Mutating a nanobody against an antirestriction protein

The target is an antirestriction protein from Burkholderiaceae, or possibly one domain of it.

Target sequence: MEANENKVLSELVVEELRAKFLPLHFGTRYIQGESFLFDWASRLSSEYNGGYWHFFNLSNGGFYAAPEMKGPVEVVYPLNHYEGKMGAEAFGIVVTLYALCHMAEIYGDDRYIARYHALRAFAVQHPEQAEIFRAIY

Starting nanobody, numbered sequentially rather than by an antibody scheme: QVQLVESGGGLVQPGGSLRLSCAASRSISNFYRVGWYRQAPGKERESVASHIINFPPIYADSVKGRFTISRDNAKNTVYLQMNSLKPEDTAVYYCTTLDSDTMELSWGQGTQVTVSS

Folding the sequences together gives this model.
């Protein structure tokens, strides 16, 4: 039954509801979660310089956040020997996947693992999925 | 795994109203999303209403303005108020929940709604 719901829907979080987004997904550690998002964006792209982020809830329980940047964004991660370019939304998905994995490693909370897999399922259907998966391995 | 039991379905004339209830076996305050799906004979299952906790509900275009999803955390119950019912609303209606921590999706067994003269 669940398998027949193969399309994951993405919904932009409107301005009035932004304050509820990070606590919904990161729980009580949402300050740390926010910091991990910003840190990973900085690690992955020298073009990231702060600024506004768009927040997206996914129908399968996942989420991602994407910085407002003009694409294509240059992404470099030496530990994976990855270098490439992608749109700002794809960059946000990559950043969010790294942040969730890192949160899971630090805190051992299965909620971050579950959200990692939920976002990964959305990434499979994304137009830039090939570049996203090269960046995260 | 949470158990979901729907009730409130039945036969109703066009223009009528029904209120579906979905009783959960544990607290619904921890659910990331609650929702209602429907499946008419010979058609694919479609989302009718979806409610991510602390966010506004989302409705299918075909029911917007006529249907309202709500929660009662004290009663562990999810509701679907269906007004101005049309024959095309005839379907089996399923309650769904998605756990905030595990992302486990749960389904009820469904309740039949029939809108006919």
């Amino acid at each position: 039954m669940e398998a027949n719901e193969n399309k994951v829907l993405s919904e932009l979080v409107v301005e009035e509801l932004r304050a509820k987004f990070l606590p919904l997904h990161f729980g009580t550690r949402y300050i740390q979660g926010e910091s991990f998002l910003f840190d990973w964006a900085s690690r992955l792209s020298s073009e990231y310089n702060g600024g506004y982020w768009h927040f997206f809830n996914l129908s399968n329980g996942g989420f991602y956040a994407a910085p407002e940047m003009k694409g294509p964004v240059e992404v470099v991660y030496p530990l994976n020997h990855y270098e490439g370019k992608m749109g700002a939304e794809a960059f946000g998905i990559v950043v969010t996947l790294y942040a969730l994995c890192h949160m899971a490693e630090i805190y051992g909370d299965d909620r971050y693992i579950a959200r990692y897999h939920a976002l990964r399922a959305f990434a499979v259907q994304h137009p830039e999925q090939a570049e996203i998966f090269r960046a995260i391995y | 795994q949470v158990q979901l039991v729907e009730s409130g379905g039945g036969l109703v004339q066009p223009g009528g109203s029904l209120r579906l209830s979905c009783a959960a076996s544990r607290s619904i305050s921890n659910f990331y999303r609650v929702g209602w799906y429907r499946q008419a004979p010979g058609k694919e299952r479609e989302s009718v209403a979806s409610h991510i906790i602390n966010f506004p509900p989302i409705y299918a275009d075909s029911v917007k303005g006529r249907f309202t999803i709500s929660r009662d955390n004290a009663k562990n119950t999810v509701y679907l108020q269906m007004n101005s019912l049309k024959p095309e609303d005839t379907a089996v209606y399923y309650c769904t929940t998605l756990d905030s921590d595990t992302m486990e999706l749960s389904w009820g067994q469904g309740t039949q709604v029939t809108v006919s003269s």

All structures here are computed, and the effect of each mutation is inferred from prediction rather than measured.

Problem. The starting nanobody is the first working design. Is the P56→Q/D101→S/T102→V variant expected to out-bind it?

Solution. No, it is predicted to fall short. In the working design, P56 of CDR2 rests against the target's L17. In CDR3, D101 forms a salt bridge with target R111, and T102 grazes target A114. Glutamine brings a polar group to a hydrophobic contact, and serine gives up the negative charge. Either might hurt, but the mutations come together and the variant has no reliable pose, so none can be singled out.

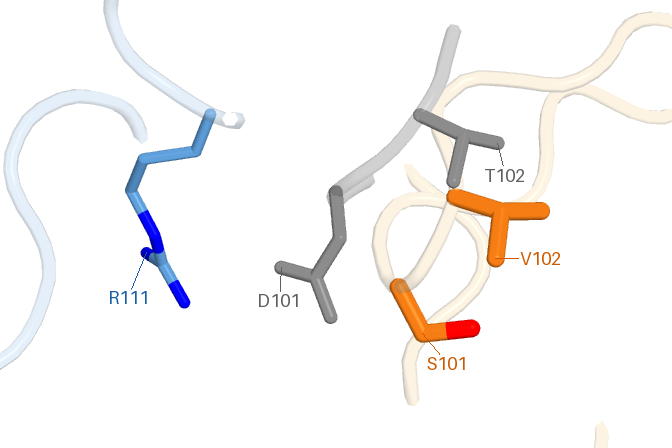
D101→S and T102→V near target R111, laid onto the working design's pose, with old side chains gray, new ones orange and target residues blue. Only one of the repeated predictions is pictured each time, with dashes for its possible hydrogen bonds; the description keeps to bonds found in a majority of the models.

Problem. If the working design acquires F55→K, which way would binding move?

Solution. Downward, according to the prediction. F55 in CDR2 lies against the target's V13, L17, K20, F21 and L24, a largely hydrophobic, mostly helical patch well suited to an aromatic ring. The lysine variant cannot be placed with confidence. Plausibly it loses the ring's broad contact and puts a positive charge among nonpolar groups and beside target K20. The working design stands.

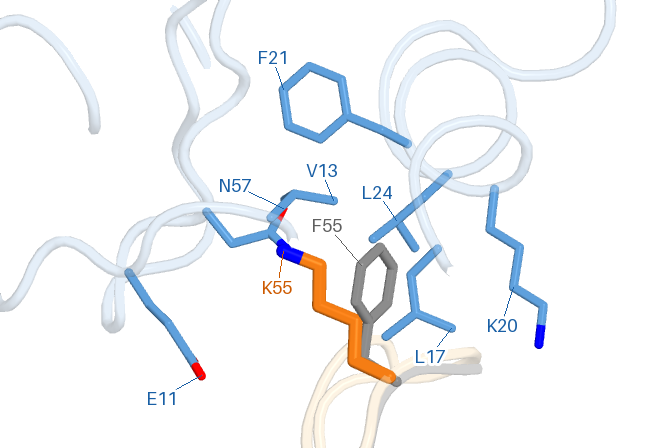
F55→K laid onto the working design's pose, with target V13, L17, K20, F21 and L24 among the residues drawn.

Problem. Rate N54→D/F55→I/I58→T as positive, negative or null for affinity.

Solution. Negative, the modelling suggests, and the variant is set aside. All three positions are in CDR2. Beforehand, N54 only brushes the target's L17 and K20, F55 covers the hydrophobic patch, and I58 leans on target E11 in a strand. Isoleucine is nonpolar but lacks phenylalanine's flat face, and threonine offers less hydrophobic surface than isoleucine. Poorer packing is a reasonable guess, though the new pose is uncertain and the blame cannot be divided.

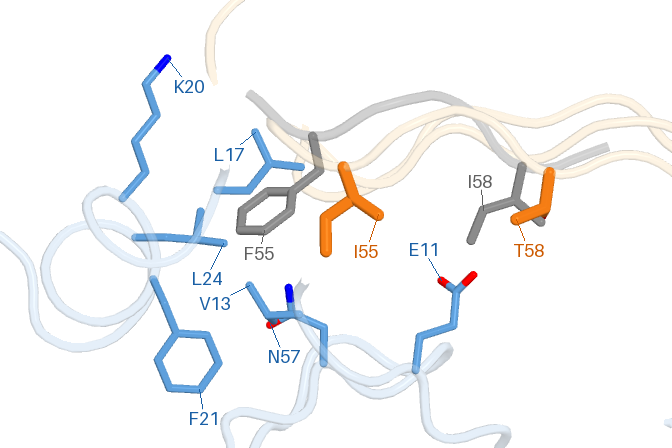
F55→I and I58→T, with target E11, V13, L17, F21 and L24 among the residues drawn.

Problem. Does N30→G/S100→G/M103→L damage the interface with the target?

Solution. No, predicted binding improves greatly, and this variant becomes the working design. Position 30 in CDR1 has no lasting target contact before or after. Position 100 in CDR3 hydrogen-bonds to target R115 through its backbone, which glycine does as serine did. Nearby, L103 keeps methionine's contacts with target G61 and A114 and also reaches R115. Leucine may fit more snugly, or the glycines may let the loops settle differently. These small contact changes do not explain so large a gain, and no single mutation can claim it.

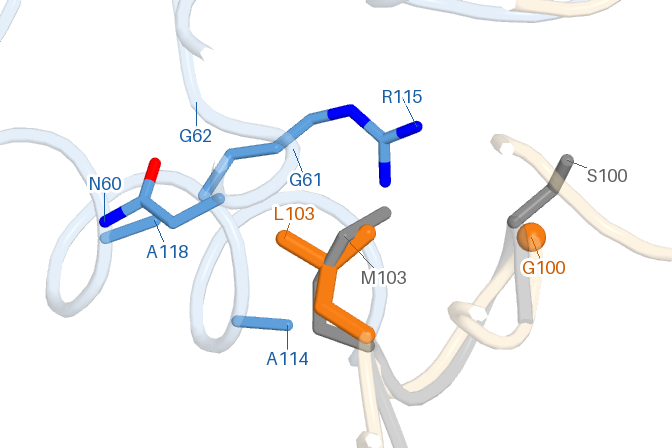
M103→L and S100→G, with target G61, A114, R115 and A118 among the residues drawn.

Problem. Does Y32→S/G100→W/L103→S favour binding or disfavour it?

Solution. It is predicted to disfavour binding strongly, so the working design is unchanged. Y32 in CDR1 sits against the target's L24, H25 and G61 and hydrogen-bonds to the backbone of target L58. Serine is too short to cover that surface, or the one L103 covers at target G61, A114 and R115. Tryptophan, meanwhile, adds great bulk where the backbone of G100 meets target R115. No trustworthy pose emerges, and any of these mutations could be responsible.

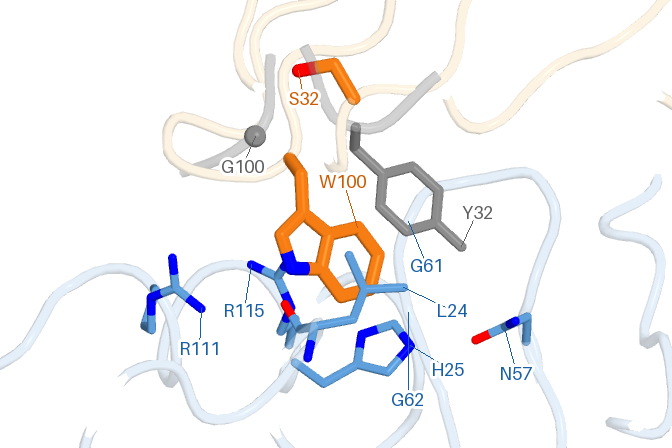
Y32→S and G100→W laid onto the working design's pose, near target L24, H25, G61, R111 and R115.

Problem. Can the R33→L variant be expected to bind better than the working design?

Solution. No, it falls far short in the prediction and is dropped. R33 in CDR1 hydrogen-bonds to the backbone of S59 in a target loop. Leucine's side chain cannot donate such a bond, and the model finds no settled arrangement for the complex. Since this is the only mutation, arginine itself appears important, probably for its long reach and polar, charged tip.

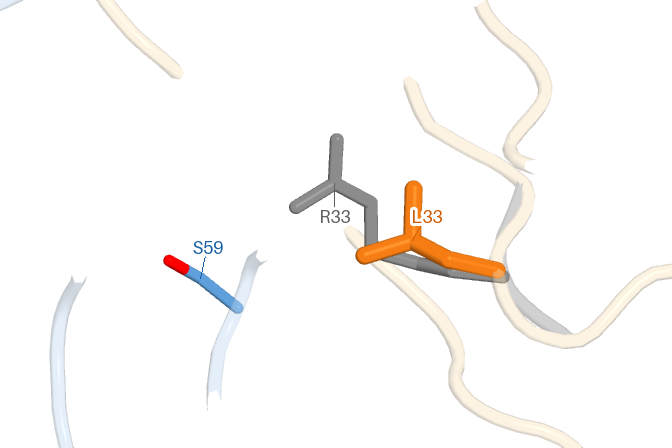
R33→L laid onto the working design's pose, beside target S59.

Problem. Suppose the working design takes on F55→M/D101→K/L103→N. Where would binding go?

Solution. Sharply downward, as modelled, and nothing is kept. Methionine replaces the CDR2 ring on the target's hydrophobic patch with a flexible chain. In CDR3, lysine puts a positive charge where D101 paired with target R111, and asparagine makes the L103 contact with target G61, A114 and R115 polar. Each is a plausible liability, but without a dependable pose or separate tests their effects stay entangled.

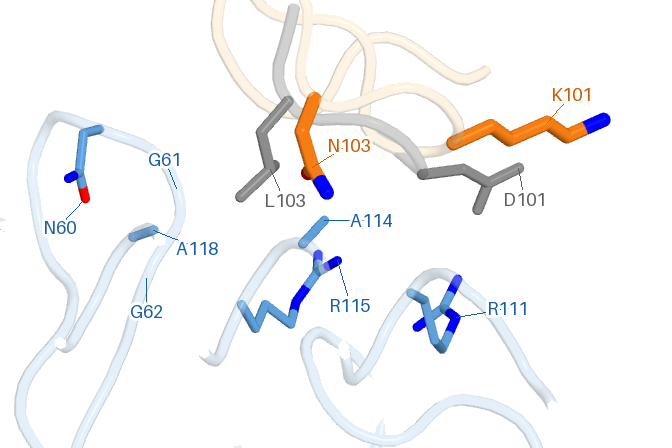
L103→N and D101→K laid onto the working design's pose, near target G61, R111, A114 and R115.

Problem. Is I52→P positive, negative or null for affinity?

Solution. Strongly negative by prediction, so I52 stays. This CDR2 residue only skims the target's L24 and N57, and such light contacts hardly explain why the variant loses any well-defined pose. Proline restricts the backbone and removes its amide hydrogen, so it may distort the loop that presents the nanobody's F55.

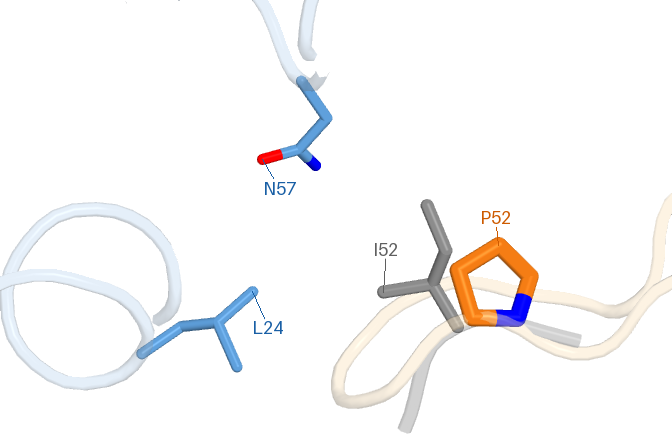
I52→P laid onto the working design's pose, near target L24 and N57.

Problem. Would Y32→G harm the interface?

Solution. Yes, predicted binding suffers badly, and the mutation is not kept. Glycine removes the whole side chain that lay against the target's L24, H25 and G61 and bonded to the backbone of target L58. It may also loosen CDR1. The variant cannot be positioned reliably, and with Y32 now changed alone, the tyrosine looks like an anchor.

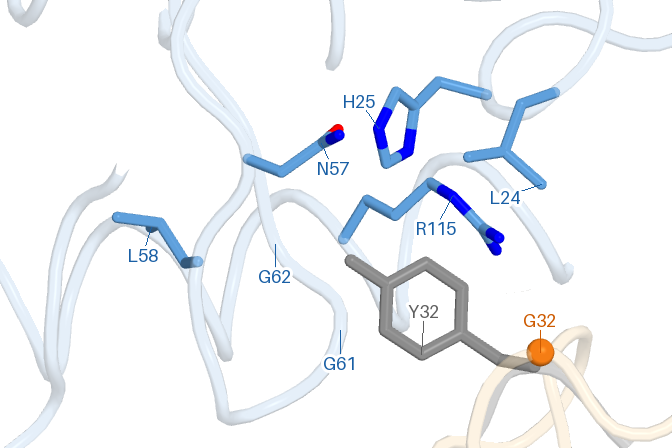
Y32→G laid onto the working design's pose, near target L24, H25, L58 and G61.

Problem. Does Y32→N work for binding or against it?

Solution. Against it, the prediction says, though less severely than glycine. Asparagine still touches target L24 but loses the contacts with H25 and G61 and the bond to the L58 backbone. The nanobody shifts, bringing its S50 against target S59 and its I58 against target L9 and N57, which apparently does not compensate. A small polar side chain seems a poor substitute for the ring, and the working design keeps tyrosine.

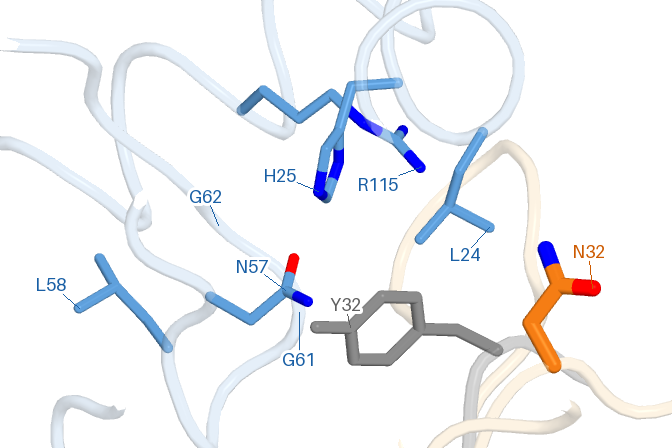
Y32→N, with target L24, H25, L58 and G61 among the residues drawn.

Problem. Is the L105→Y variant likely to out-bind the working design?

Solution. Yes, by a wide predicted margin, and it becomes the working design. L105 in CDR3 has no persistent target contact, whereas tyrosine reaches E2 near the start of the target chain. The pose also moves. The nanobody's Y32 gives up its packing against target H25 and trades its bond to the L58 backbone for one to the G61 backbone. Framework S47 now meets target L9, and S50 in CDR2 bonds to the backbone of target S59. The gain may come from this reseating as much as from the ring's own contact.

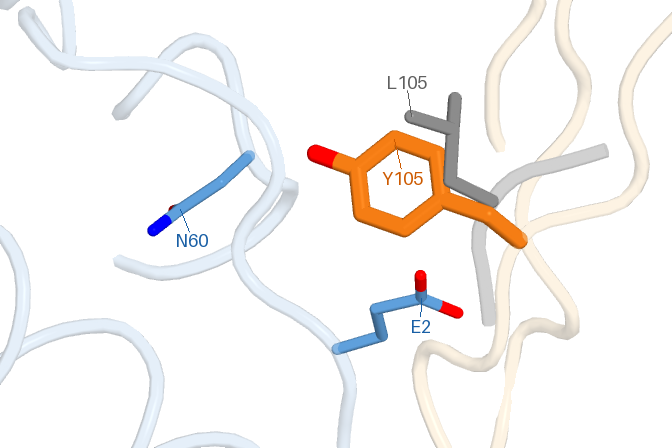
L105→Y, with target E2 and N60.

Problem. Were the working design to acquire G100→E, which way would binding move?

Solution. Upward, in the prediction, and the mutation is carried forward. By now G100 in CDR3 makes only a glancing contact with target R111. Glutamate forms salt bridges with both R111 and R115, which lie a turn apart on a target helix, and this charge pairing is the likeliest source of the gain. Elsewhere, the nanobody's S47 gains contact with target E5, and its Y105 with target A3.

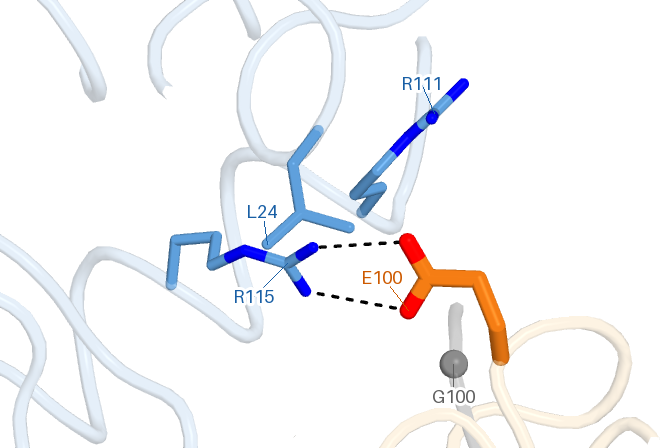
G100→E, with target L24, R111 and R115.

Problem. Rate S50→L for affinity: positive, negative or null?

Solution. Negative, with a large predicted loss, so serine remains. S50 in CDR2 sits against target S59 and hydrogen-bonds to its backbone. Leucine has no hydroxyl and needs more room, so it probably both breaks the bond and crowds the target loop. The variant yields no credible pose in which to check this.

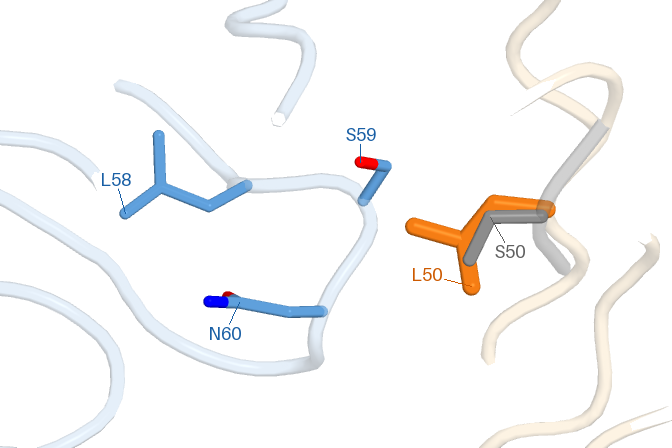
S50→L laid onto the working design's pose, beside target L58, S59 and N60.

Problem. Does Y32→I/S50→D/F55→Y damage the interface?

Solution. Yes, modelled binding suffers greatly, and the working design stands. Y32 in CDR1 now contacts the target's L24, G61 and R115 and hydrogen-bonds to H25 and the G61 backbone, bonds that isoleucine's side chain cannot make. In CDR2, aspartate places a charge where S50 bonds to the backbone of target S59, and tyrosine brings a hydroxyl to the hydrophobic patch under F55. The pose is unresolved, and the combined result does not show whether F55→Y alone would be tolerated.

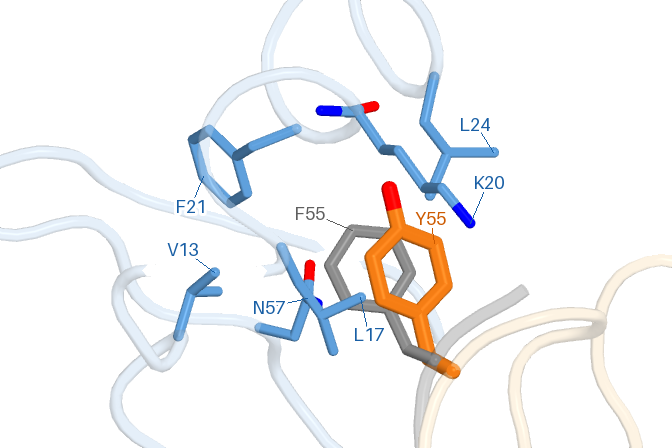
F55→Y laid onto the working design's pose, near target V13, L17, K20, F21 and L24.

Problem. Does L103→V favour binding or disfavour it?

Solution. Neither, it seems, as predicted binding is about the same. L103 in CDR3 now rests against the target's helical D110 and R111. Valine keeps those contacts and adds target A114, while the nanobody's S47 loses touch with target E5. The site appears to accept either branched hydrophobic side chain, and with no gain the working design keeps leucine.

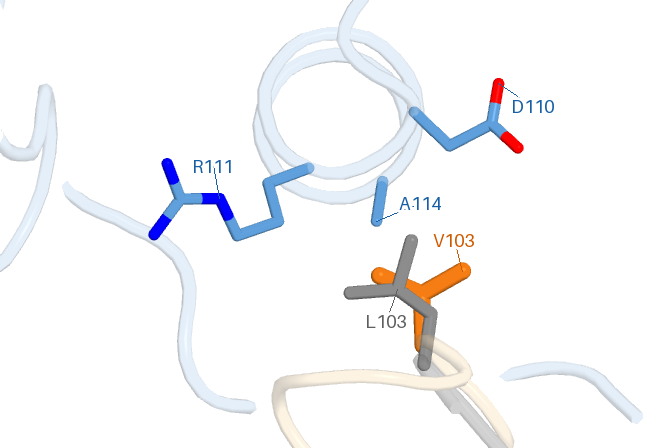
L103→V, with target D110, R111 and A114.

The best design overall carries N30→G/S100→E/M103→L/L105→Y. Its interface is modelled with confidence, and it is predicted to bind far better than the starting nanobody.

Final sequence: QVQLVESGGGLVQPGGSLRLSCAASRSISGFYRVGWYRQAPGKERESVASHIINFPPIYADSVKGRFTISRDNAKNTVYLQMNSLKPEDTAVYYCTTLDEDTLEYSWGQGTQVTVSS

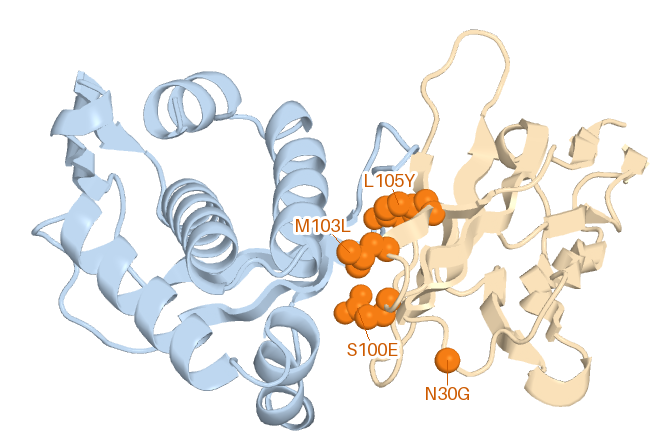
The whole final complex, with the target pale blue, the nanobody pale orange and the side chains that differ from the start as orange spheres.

The predictions favour a binder that combines aromatic packing with well-placed polar groups. Nanobody position 55 suits phenylalanine, covering the target's V13, L17, K20, F21 and L24. Position 32 suits tyrosine, which lies against target L24 and bonds to H25 and the G61 backbone. Arginine at 33 and a small serine at 50 both bond to the backbone of target S59, and in the final model R33 also pairs with target E5.

In CDR3, the predictions favour glutamate at 100 facing target R111 and R115, and leucine or valine at 103. Tyrosine at 105 finally lies along target M1, E2 and A3 and bonds to the N60 backbone. Framework residues 44 to 47 extend the interface along the target's N4 to K7 and L9, partly through backbone hydrogen bonds, though they were never mutated.

The clearest things to avoid, each predicted to hurt on its own, are glycine or asparagine at 32, leucine at 33 or 50, proline at 52 and lysine at 55. Polar side chains at 103, tryptophan at 100 and loss of the acid at 101 are only suspect, since they always came with other mutations.